# Mutational analysis of an antibody Fv designed against Rmi1

The target is RecQ-mediated genome instability protein 1 (Rmi1) from Schizosaccharomyces pombe. Its site is largely helical, combining aromatic side chains with lysines and acidic patches.

Target sequence: MNQTTTLSTELTELGVRVQNRWLQSLLDYLAKKHSTGANTTPQLVMQYLVASDIRESTTSEGAAPYIVSEQHNVRIENTMLLQIVRVREIGISIVNQLEYLNDLEELKKLKGQKVIRLVHDESGDEEQNDDDGLTEAQDAVQKGSELKKMCRLILEDSNGQRFWGLERKPIKGIQLSTKLGTKLLVKNVLVRRGVLMLDPNNTTILGGSIEEWDKDYFPKRLIEELKGELSKTKA

Starting Fv: VH: QITLKESGPTLVKPTQTLTLTCTFSGFSLSTYGVGVSWIRQPPGKALEWLALIYWDDDKYNNPSLKSRLTVTKDTSKNQVVLTMTNMDPVDTATYYCAREYYGSKGWYAFDIWGQGTLVTVSS VL: DIQMTQSPSSLSTSVGDRVTITCRASQDIRNYLAWYQQKPGKAPKLLIYAASSLQSGVASRFSGSGSGTDFTFTISSLQPEDVATYFCQQYDSYPYTFGQGTKLEIK

A model of the two together, with the target as the first chain:
């Protein structure tokens, strides 16, 4: 009871308003699991919270309301706790994105297989050529593994309300491979035409995911979704 | 989708050691809040909880069977293994593995169960 | 160990009837009680957790209530597919313990 109030206060100071029943059940679970009765910290609570669906674990009660829809050049000074529903790269064509994602899939297959050299100027004992091939493949993946120019996000709050977010400047940790359900704190954000204008100064990545959303998503289901979006835009 | 499946011998002689493997898919034991339990059910009787292993390798055995039970995991193979020593005909039961989960709506009990495997102990 | 006592041990009633099953714990288990449905030859299926919370994908005719030591499971309108044995389980303390079960049949 007192521990719950203290933790809830500390988390609220960080911009995270937990549901009291969710927090109490977490404390009961941890007390049972850890027979020593070790003190629970806000950091430990965050480990469980970032893996949750914030519609179930958090609340907007006691927070100042915010309005995003149809707003233009309005700044939301409040902290918003949001979870990522979808990530889309909008500065690179869907065709190029699909090529990149398919190359990642092929590279994973090569890492699982030993490449045998077949080129004549590379004899059967061409370890440096095999290493050079793997190194070149690794360099290509490394250079293209974070294909990124400008992401648009679908974001969701504790109430299940969804918002468009546009990445104005690159935010480290936001890319096609970002896990679905990743938690963000967004502070002092500019809204333009109903869109949250995100940048590294107003966005903090807390991490996490939602298991049900993210399972087998990147890259396989993302490829399927992008193919569907491409077919809708063709003439 | 999340699945668990029990495997191992279906017939064991008294005094032998039983080894059962739970193989699961659709979740990982590296996830905070995940545990896997072994539960058994003698024919026509109530369920009895045997052992539990958590993602961080914390382990708990039913005290009535503690010296007979060992539970281990292999996170990379998505497997949990139960070893039960000195089997007796009274240990004849269907053995289940089940997931315990702390998640979005709080503390679930056993939200997903395997199909179970009948282990008969007789001479 | 915490003993879980279910009542009744068996119940026979008609489709459309309200079904009530009770479970009593030998000591306070707060609200950490689950209800399971088990059909012959099948694994248990979680219906209710935390005494009153409905598991995802479970029909809304199932409900639970109670806290402390006395708990109630209800089927608001019995359907033919609800023929099964129902168990309560406490998960407040190790070892986890189960009720003896209630066999539900249709007249």
């Amino acid at each position: 009871m007192n521990q719950t109030t203290t933790l809830s206060t500390e988390l609220t100071e960080l911009g995270v308003r937990v549901q009291n029943r969710w927090l109490q059940s977490l404390l009961d679970y941890l007390a049972k699991k850890h027979s020593t009765g070790a003190n629970t910290t806000p950091q430990l609570v965050m480990q469980y919270l970032v893996a949750s669906d914030i519609r179930e674990s958090t609340t907007s009660e006691g927070a100042a309301p915010y309005i995003v829809s149809e707003q233009h050049n309005v700044r939301i000074e409040n902290t918003m706790l949001l979870q990522i529903v979808r990530v889309r790269e909008i500065g690179i064509s869907i065709v190029n994105q699909l090529e990149y994602l398919n190359d990642l899939e092929e590279l994973k297959k090569l890492k699982g297989q030993k490449v045998i050299r077949l080129v004549h100027d590379e004899s059967g004992d061409e370890e440096q050529n095999d290493d050079d091939g793997l190194t070149e493949a690794q360099d290509a993946v490394q250079k293209g593994s974070e294909l990124k120019k400008m992401c648009r996000l679908i974001l969701e709050d504790s109430n299940g309300q969804r918002f468009w977010g546009l990445e104005r400047k690159p935010i480290k940790g936001i890319q096609l491979s970002t896990k679905l359900g990743t938690k963000l704190l967004v502070k002092n954000v500019l809204v333009r035409r109903g869109v949250l204008m995100l940048d590294p100064n107003n966005t903090t990545i807390l991490g996490g995911s939602i298991e049900e959303w993210d399972k087998d998503y990147f890259p396989k289901r993302l490829i399927e979704e992008l193919k569907g979006e491409l077919s809708k835009t063709k003439a | 989708q999340i699945t668990l499946k029990e495997s191992g011998p279906t017939l064991v002689k008294p005094t032998q050691t039983l080894t059962l493997t739970c193989t699961f898919s659709g979740f990982s034991l590296s996830t905070y809040g995940v545990g896997v339990s072994w539960i058994r059910q003698p024919p026509g009787k109530a369920l009895e909880w045997l052992a539990l292993i958590y993602w961080d390798d914390d382990k708990y055995n039913n005290p009535s069977l503690k010296s007979r039970l060992t539970v281990t995991k292999d996170t990379s193979k998505n497997q949990v293994v139960l070893t039960m020593t000195n089997m007796d005909p009274v240990d004849t039961a269907t053995y289940y593995c089940a997931r315990e989960y702390y998640g979005s709506k709080g503390w679930y009990a056993f939200d997903i169960w395997g199909q179970g495997t009948l282990v008969t102990v007789s001479s | 160990d915490i003993q879980m006592t279910q009542s009744p041990s068996s119940l026979s009633t008609s489709v459309g009837d309200r079904v009530t099953i009770t479970c009593r714990a030998s000591q306070d288990i707060r609200n950490y009680l689950a209800w399971y449905q088990q059909k012959p030859g099948k694994a248990p299926k979680l219906l209710i957790y935390a005494a009153s919370s409905l598991q995802s994908g479970v029909a809304s005719r199932f409900s639970g209530s109670g806290s402390g030591t006395d708990f109630t499971f209800t089927i608001s309108s019995l359907q033919p597919e609800d023929v099964a044995t129902y168990f309560c389980q406490q998960y407040d303390s190790y070892p986890y313990t189960f009720g003896q079960g209630t066999k539900l049949e249709i007249k």

Residues are numbered sequentially along each chain, not by an antibody scheme. Antibody residues are labelled heavy-chain or light-chain; all others belong to Rmi1. Initially, CDR-H3 lies against Trp22, Tyr29 and Tyr48, CDR-H2 faces Lys33, and the light chain meets Asp28 and Lys32. All structures and outcomes here are computed predictions, plausible but untested by experiment.

## 1. Heavy-chain position 32

Heavy-chain Tyr32→Phe ranks better than the start and becomes the working design. Without its hydroxyl, this CDR-H1 ring still rests against Gln47 and Tyr48 and also reaches Leu44. A less polar ring may suit that patch, although heavy-chain Ser104 also trades a hydrogen bond to Trp22 for one to Glu212, so the benefit may not be local.

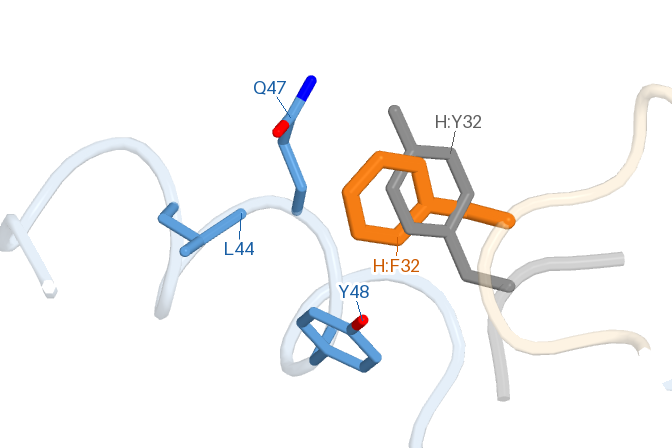
Heavy-chain Tyr32→Phe beside Leu44, Gln47 and Tyr48, with the old side chain gray, the new one orange and target residues blue. Each close-up shows one of several predicted models, with close polar atoms joined by dashes; some don't hold up in repeat predictions, and the text doesn't count them.

## 2. Heavy-chain positions 32 and 56

Heavy-chain Phe32→Tyr/Asp56→Asn is predicted to weaken binding and is dropped. The restored tyrosine keeps the same neighbours, but the neutral CDR-H2 amide cannot maintain the salt bridge to Lys33, and heavy-chain Asp58 loses its bridge too. Poorer charge pairing may contribute, though neither mutation is isolated here.

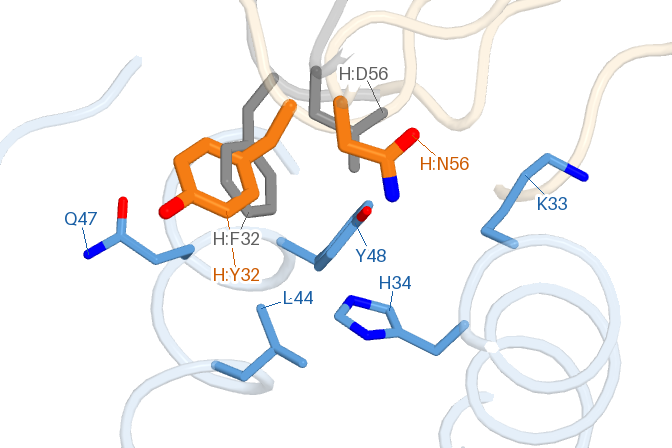
Heavy-chain Phe32→Tyr/Asp56→Asn with Lys33, His34, Leu44, Gln47 and Tyr48.

## 3. Light-chain position 53

Light-chain Ser53→Arg ranks about the same, so the working design stands. The CDR-L2 serine has no stable partner, whereas the longer, positive arginine forms a salt bridge with Glu56, as does heavy-chain Lys105. The cost of removing water from these charges may offset their attraction.

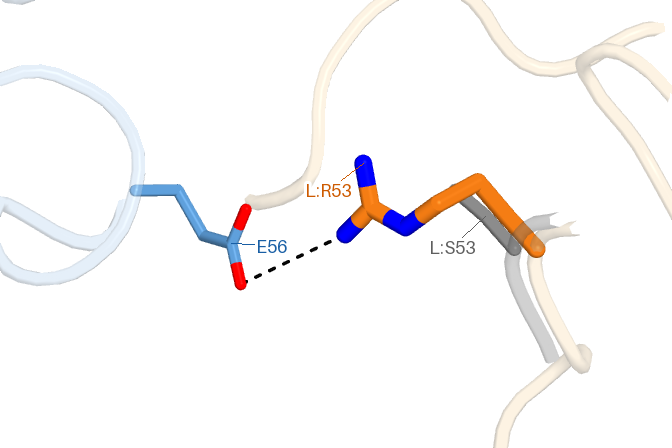
Light-chain Ser53→Arg beside Glu56.

## 4. Light-chain position 32

The predicted effect of light-chain Tyr32→His is neutral, and it is not kept. The smaller CDR-L1 ring stays against Asp28 but loses the hydrogen bond, suggesting that this bond is dispensable.

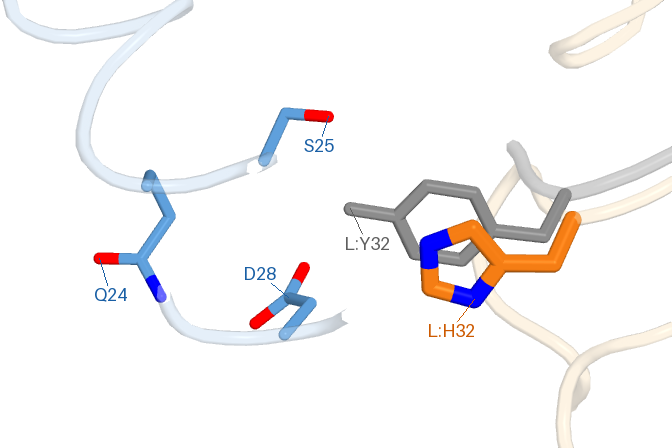
Light-chain Tyr32→His near Gln24, Ser25 and Asp28.

## 5. Heavy-chain position 32, light-chain positions 53 and 92

With heavy-chain Phe32→Tyr and light-chain Ser53→Arg/Asp92→Asn, the modelled interface improves slightly, giving a new working design. The tyrosine still covers Leu44, Gln47 and Tyr48, and the arginine again pairs with Glu56. In CDR-L3, asparagine only grazes Lys32, like the aspartate it replaces. The salt bridge is the evident addition, but since the arginine alone is neutral, the small gain belongs to the combination.

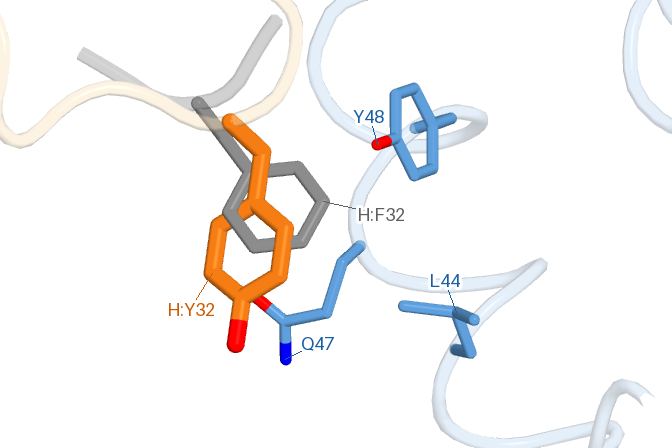
Heavy-chain Phe32→Tyr against Leu44, Gln47 and Tyr48.

## 6. Heavy-chain position 52, light-chain positions 56 and 92

Heavy-chain Leu52→Ser with light-chain Ser56→Lys/Asn92→Asp leaves predicted binding essentially unchanged and is set aside. The CDR-L2 lysine newly reaches Glu212, without a salt bridge, while the other mutated positions remain peripheral. In CDR-H2, contact with Tyr29 passes from heavy-chain Tyr54 to heavy-chain Trp55, so gains and losses may cancel.

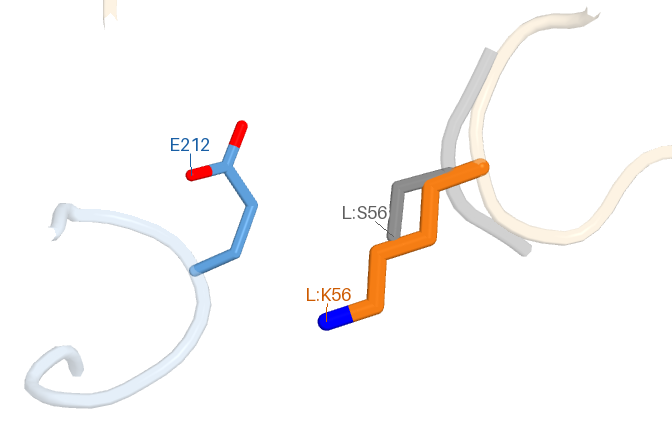
Light-chain Ser56→Lys beside Glu212.

## 7. Heavy-chain position 52, light-chain position 92

Combining heavy-chain Leu52→Ser with light-chain Asn92→Tyr makes no appreciable difference to the ranking, and neither is retained. The serine, like the leucine, has no lasting target contact. The tyrosine only brushes Lys32 despite its size, so added bulk there apparently finds little to engage.

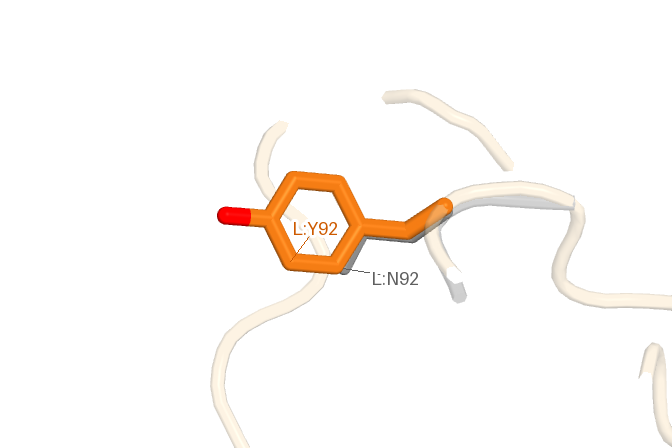
Light-chain Asn92→Tyr, with no target residue close enough to show.

## 8. Heavy-chain positions 32 and 102, light-chain position 94

Heavy-chain Tyr32→Gln/Tyr102→His with light-chain Tyr94→Gln is predicted to diminish binding and is discarded. The CDR-H1 glutamine hydrogen-bonds to the Gln47 backbone but leaves Leu44. The CDR-H3 histidine remains among Trp22, Leu26 and Tyr29, yet loses Tyr48 and the hydrogen bond to the Trp22 backbone. The CDR-L3 glutamine still touches Lys32. Reduced aromatic coverage of nonpolar surface is a plausible cause, though the individual effects cannot be separated.

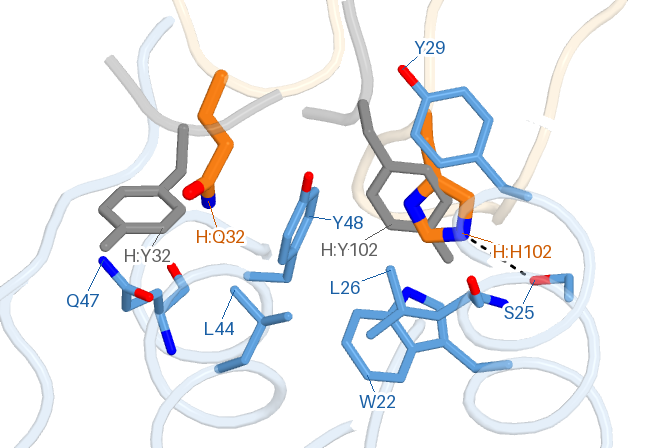
Heavy-chain Tyr32→Gln/Tyr102→His among Trp22, Leu26, Tyr29, Leu44, Gln47 and Tyr48.

## 9. Heavy-chain position 33, light-chain position 94

With heavy-chain Gly33→Phe and light-chain Tyr94→Trp, the modelled interface deteriorates, and the working design stays. Where glycine hardly meets the target, phenylalanine lies against Gln47, Tyr48 and Ala51, while neighbouring heavy-chain Tyr32 loses Leu44 and Gln47. The tryptophan adds a hydrogen bond to the Lys32 backbone. The adjacent CDR-H1 rings may compete for the same patch, outweighing the new contacts.

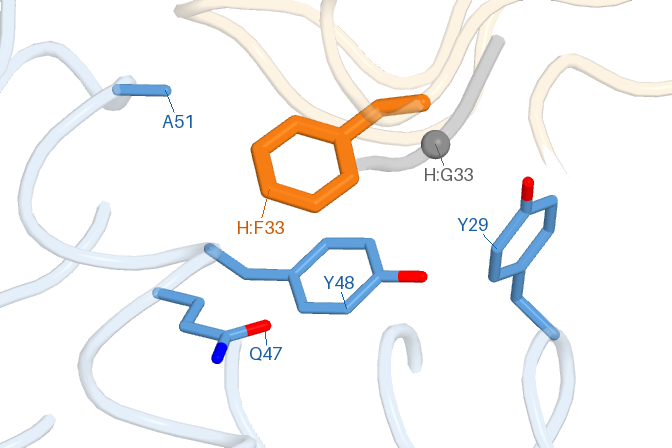
Heavy-chain Gly33→Phe near Tyr29, Gln47, Tyr48 and Ala51.

## 10. Heavy-chain positions 52 and 55, light-chain positions 92 and 94

Heavy-chain Leu52→Ser/Trp55→Tyr with light-chain Asn92→Asp/Tyr94→Trp is predicted to strengthen binding slightly, and all four mutations enter the working design. In CDR-H2, the old tryptophan leans on Lys33, whereas the new tyrosine hydrogen-bonds to Tyr48. The light-chain tryptophan lies along Lys32 and bonds to its backbone, as an indole offers both a broad face and an NH donor. The serine and aspartate remain peripheral.

The new bonds may outweigh losses elsewhere, including the salt bridge from heavy-chain Glu100 to Lys32, but no single mutation can be credited.

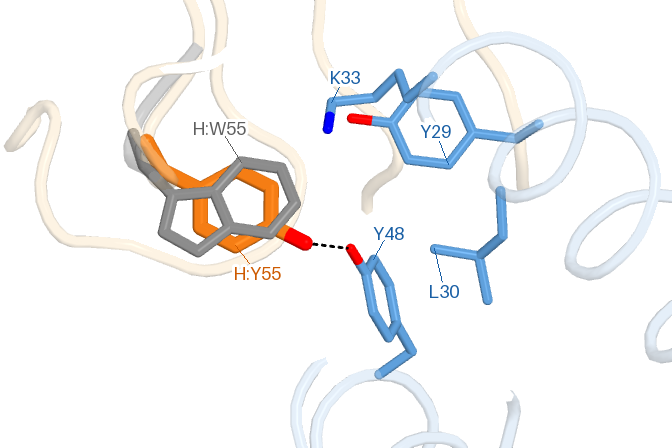
Heavy-chain Trp55→Tyr with Tyr29, Leu30, Lys33 and Tyr48.

## 11. Heavy-chain position 54, light-chain position 94

The predicted effect of heavy-chain Tyr54→Trp with light-chain Trp94→Tyr is negative, and both are dropped. The larger CDR-H2 ring touches Tyr29 as well as Lys33, while the light-chain tyrosine gives up the Lys32 backbone bond. Heavy-chain Glu100 regains its salt bridge, so the contacts do not clearly explain the decline.

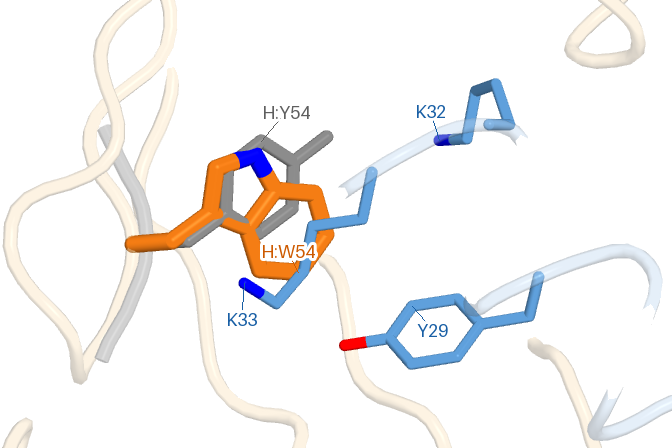
Heavy-chain Tyr54→Trp beside Tyr29, Lys32 and Lys33.

## 12. Heavy-chain position 55, light-chain positions 50 and 94

Heavy-chain Tyr55→Trp with light-chain Ala50→Lys/Trp94→Tyr ranks roughly level with the working design and is not adopted. The tryptophan forfeits the hydrogen bond to Tyr48, and the CDR-L2 lysine merely skims Ser25. Lys32 loses its backbone bond but gains polar contacts with light-chain Tyr94 and heavy-chain Tyr54 and Glu100, which may compensate.

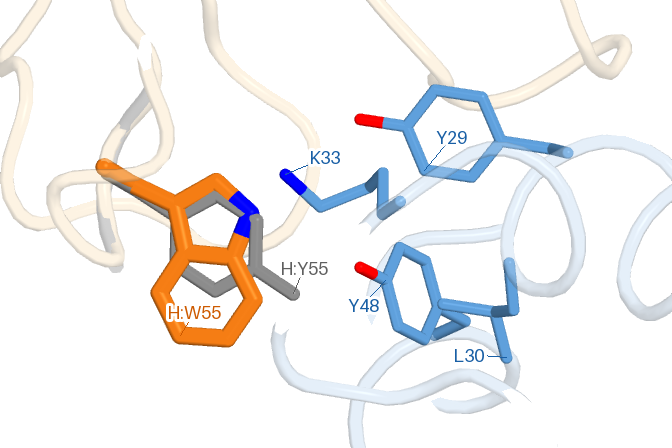
Heavy-chain Tyr55→Trp near Tyr29, Leu30, Lys33 and Tyr48.

## 13. Light-chain position 30

Light-chain Arg30→Tyr has little predicted effect and is not carried forward. The CDR-L1 arginine forms a salt bridge with Asp28, whereas tyrosine finds no consistent partner. Heavy-chain Asp56 and Asp58 also lose their bridges to Lys33, while heavy-chain Tyr54 and Tyr55 meet His34. These charge pairs therefore appear replaceable in this setting.

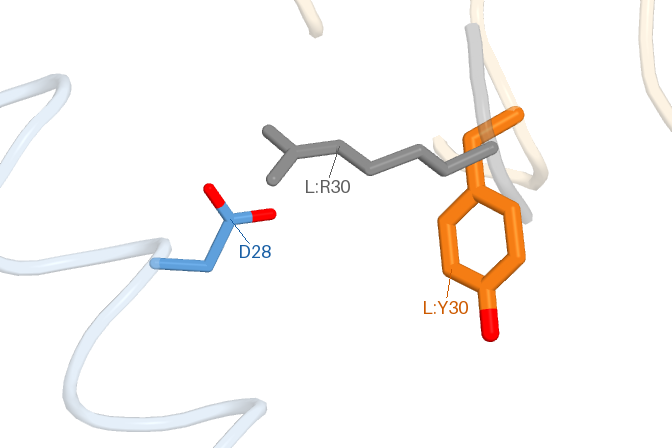
Light-chain Arg30→Tyr near Asp28.

## 14. Heavy-chain positions 55 and 56, light-chain position 94

After heavy-chain Tyr55→Trp/Asp56→Asn and light-chain Trp94→Tyr, the ranking hardly moves, so the working design remains. The tryptophan exchanges the Tyr48 hydrogen bond for contact with Tyr29 and Lys33, and the asparagine bonds to the Lys33 backbone in place of a salt bridge. Light-chain Tyr94 and heavy-chain Glu100 now engage Lys33. This substitute charge pairing may explain why asparagine is tolerated here, unlike in design 2.

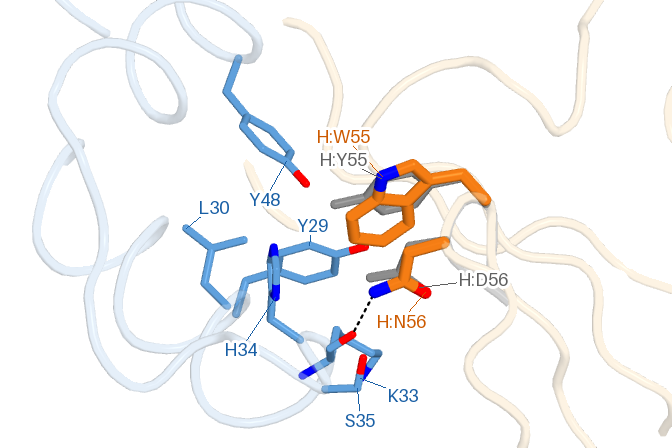
Heavy-chain Tyr55→Trp/Asp56→Asn with Tyr29, Lys33, His34, Ser35 and Tyr48.

## Final design and target preferences

Design 10 is the best overall. It ranks far better than the start, and its interface is predicted with confidence. Its net mutations are heavy-chain Leu52→Ser/Trp55→Tyr and light-chain Ser53→Arg/Tyr94→Trp.

Final Fv: VH: QITLKESGPTLVKPTQTLTLTCTFSGFSLSTYGVGVSWIRQPPGKALEWLASIYYDDDKYNNPSLKSRLTVTKDTSKNQVVLTMTNMDPVDTATYYCAREYYGSKGWYAFDIWGQGTLVTVSS VL: DIQMTQSPSSLSTSVGDRVTITCRASQDIRNYLAWYQQKPGKAPKLLIYAASRLQSGVASRFSGSGSGTDFTFTISSLQPEDVATYFCQQYDSWPYTFGQGTKLEIK

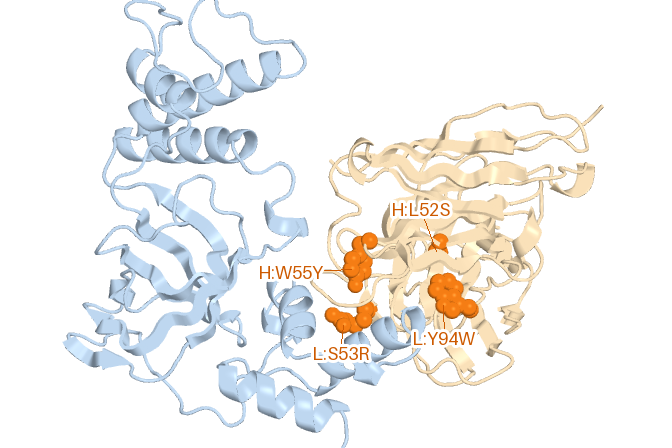
The final complex, with Rmi1 pale blue, the Fv pale orange and side chains that differ from the start as orange spheres.

The predictions favor an aromatic core. Heavy-chain Tyr102 sits among Trp22, Leu26, Tyr29 and Tyr48, heavy-chain Trp107 covers Asp28, Tyr29 and Lys32, and either Tyr or Phe at heavy-chain position 32 fits the Leu44 patch. Rings that also hydrogen-bond, heavy-chain Tyr55 and light-chain Trp94, are modestly favored, on evidence from combinations only.

Around this core, the favored design matches charges: heavy-chain Asp56 and Asp58 face Lys33, heavy-chain Arg99 faces Glu211, and light-chain Arg30 and Arg53 face Asp28 and Glu56, respectively. Adding or removing an outer salt bridge alone changes little.

The predictions argue against replacing several interface tyrosines with smaller polar residues, and possibly against leaving Lys33 without an acidic partner. Added bulk at heavy-chain positions 33 and 54 also appears best avoided, although each is tested only alongside another mutation.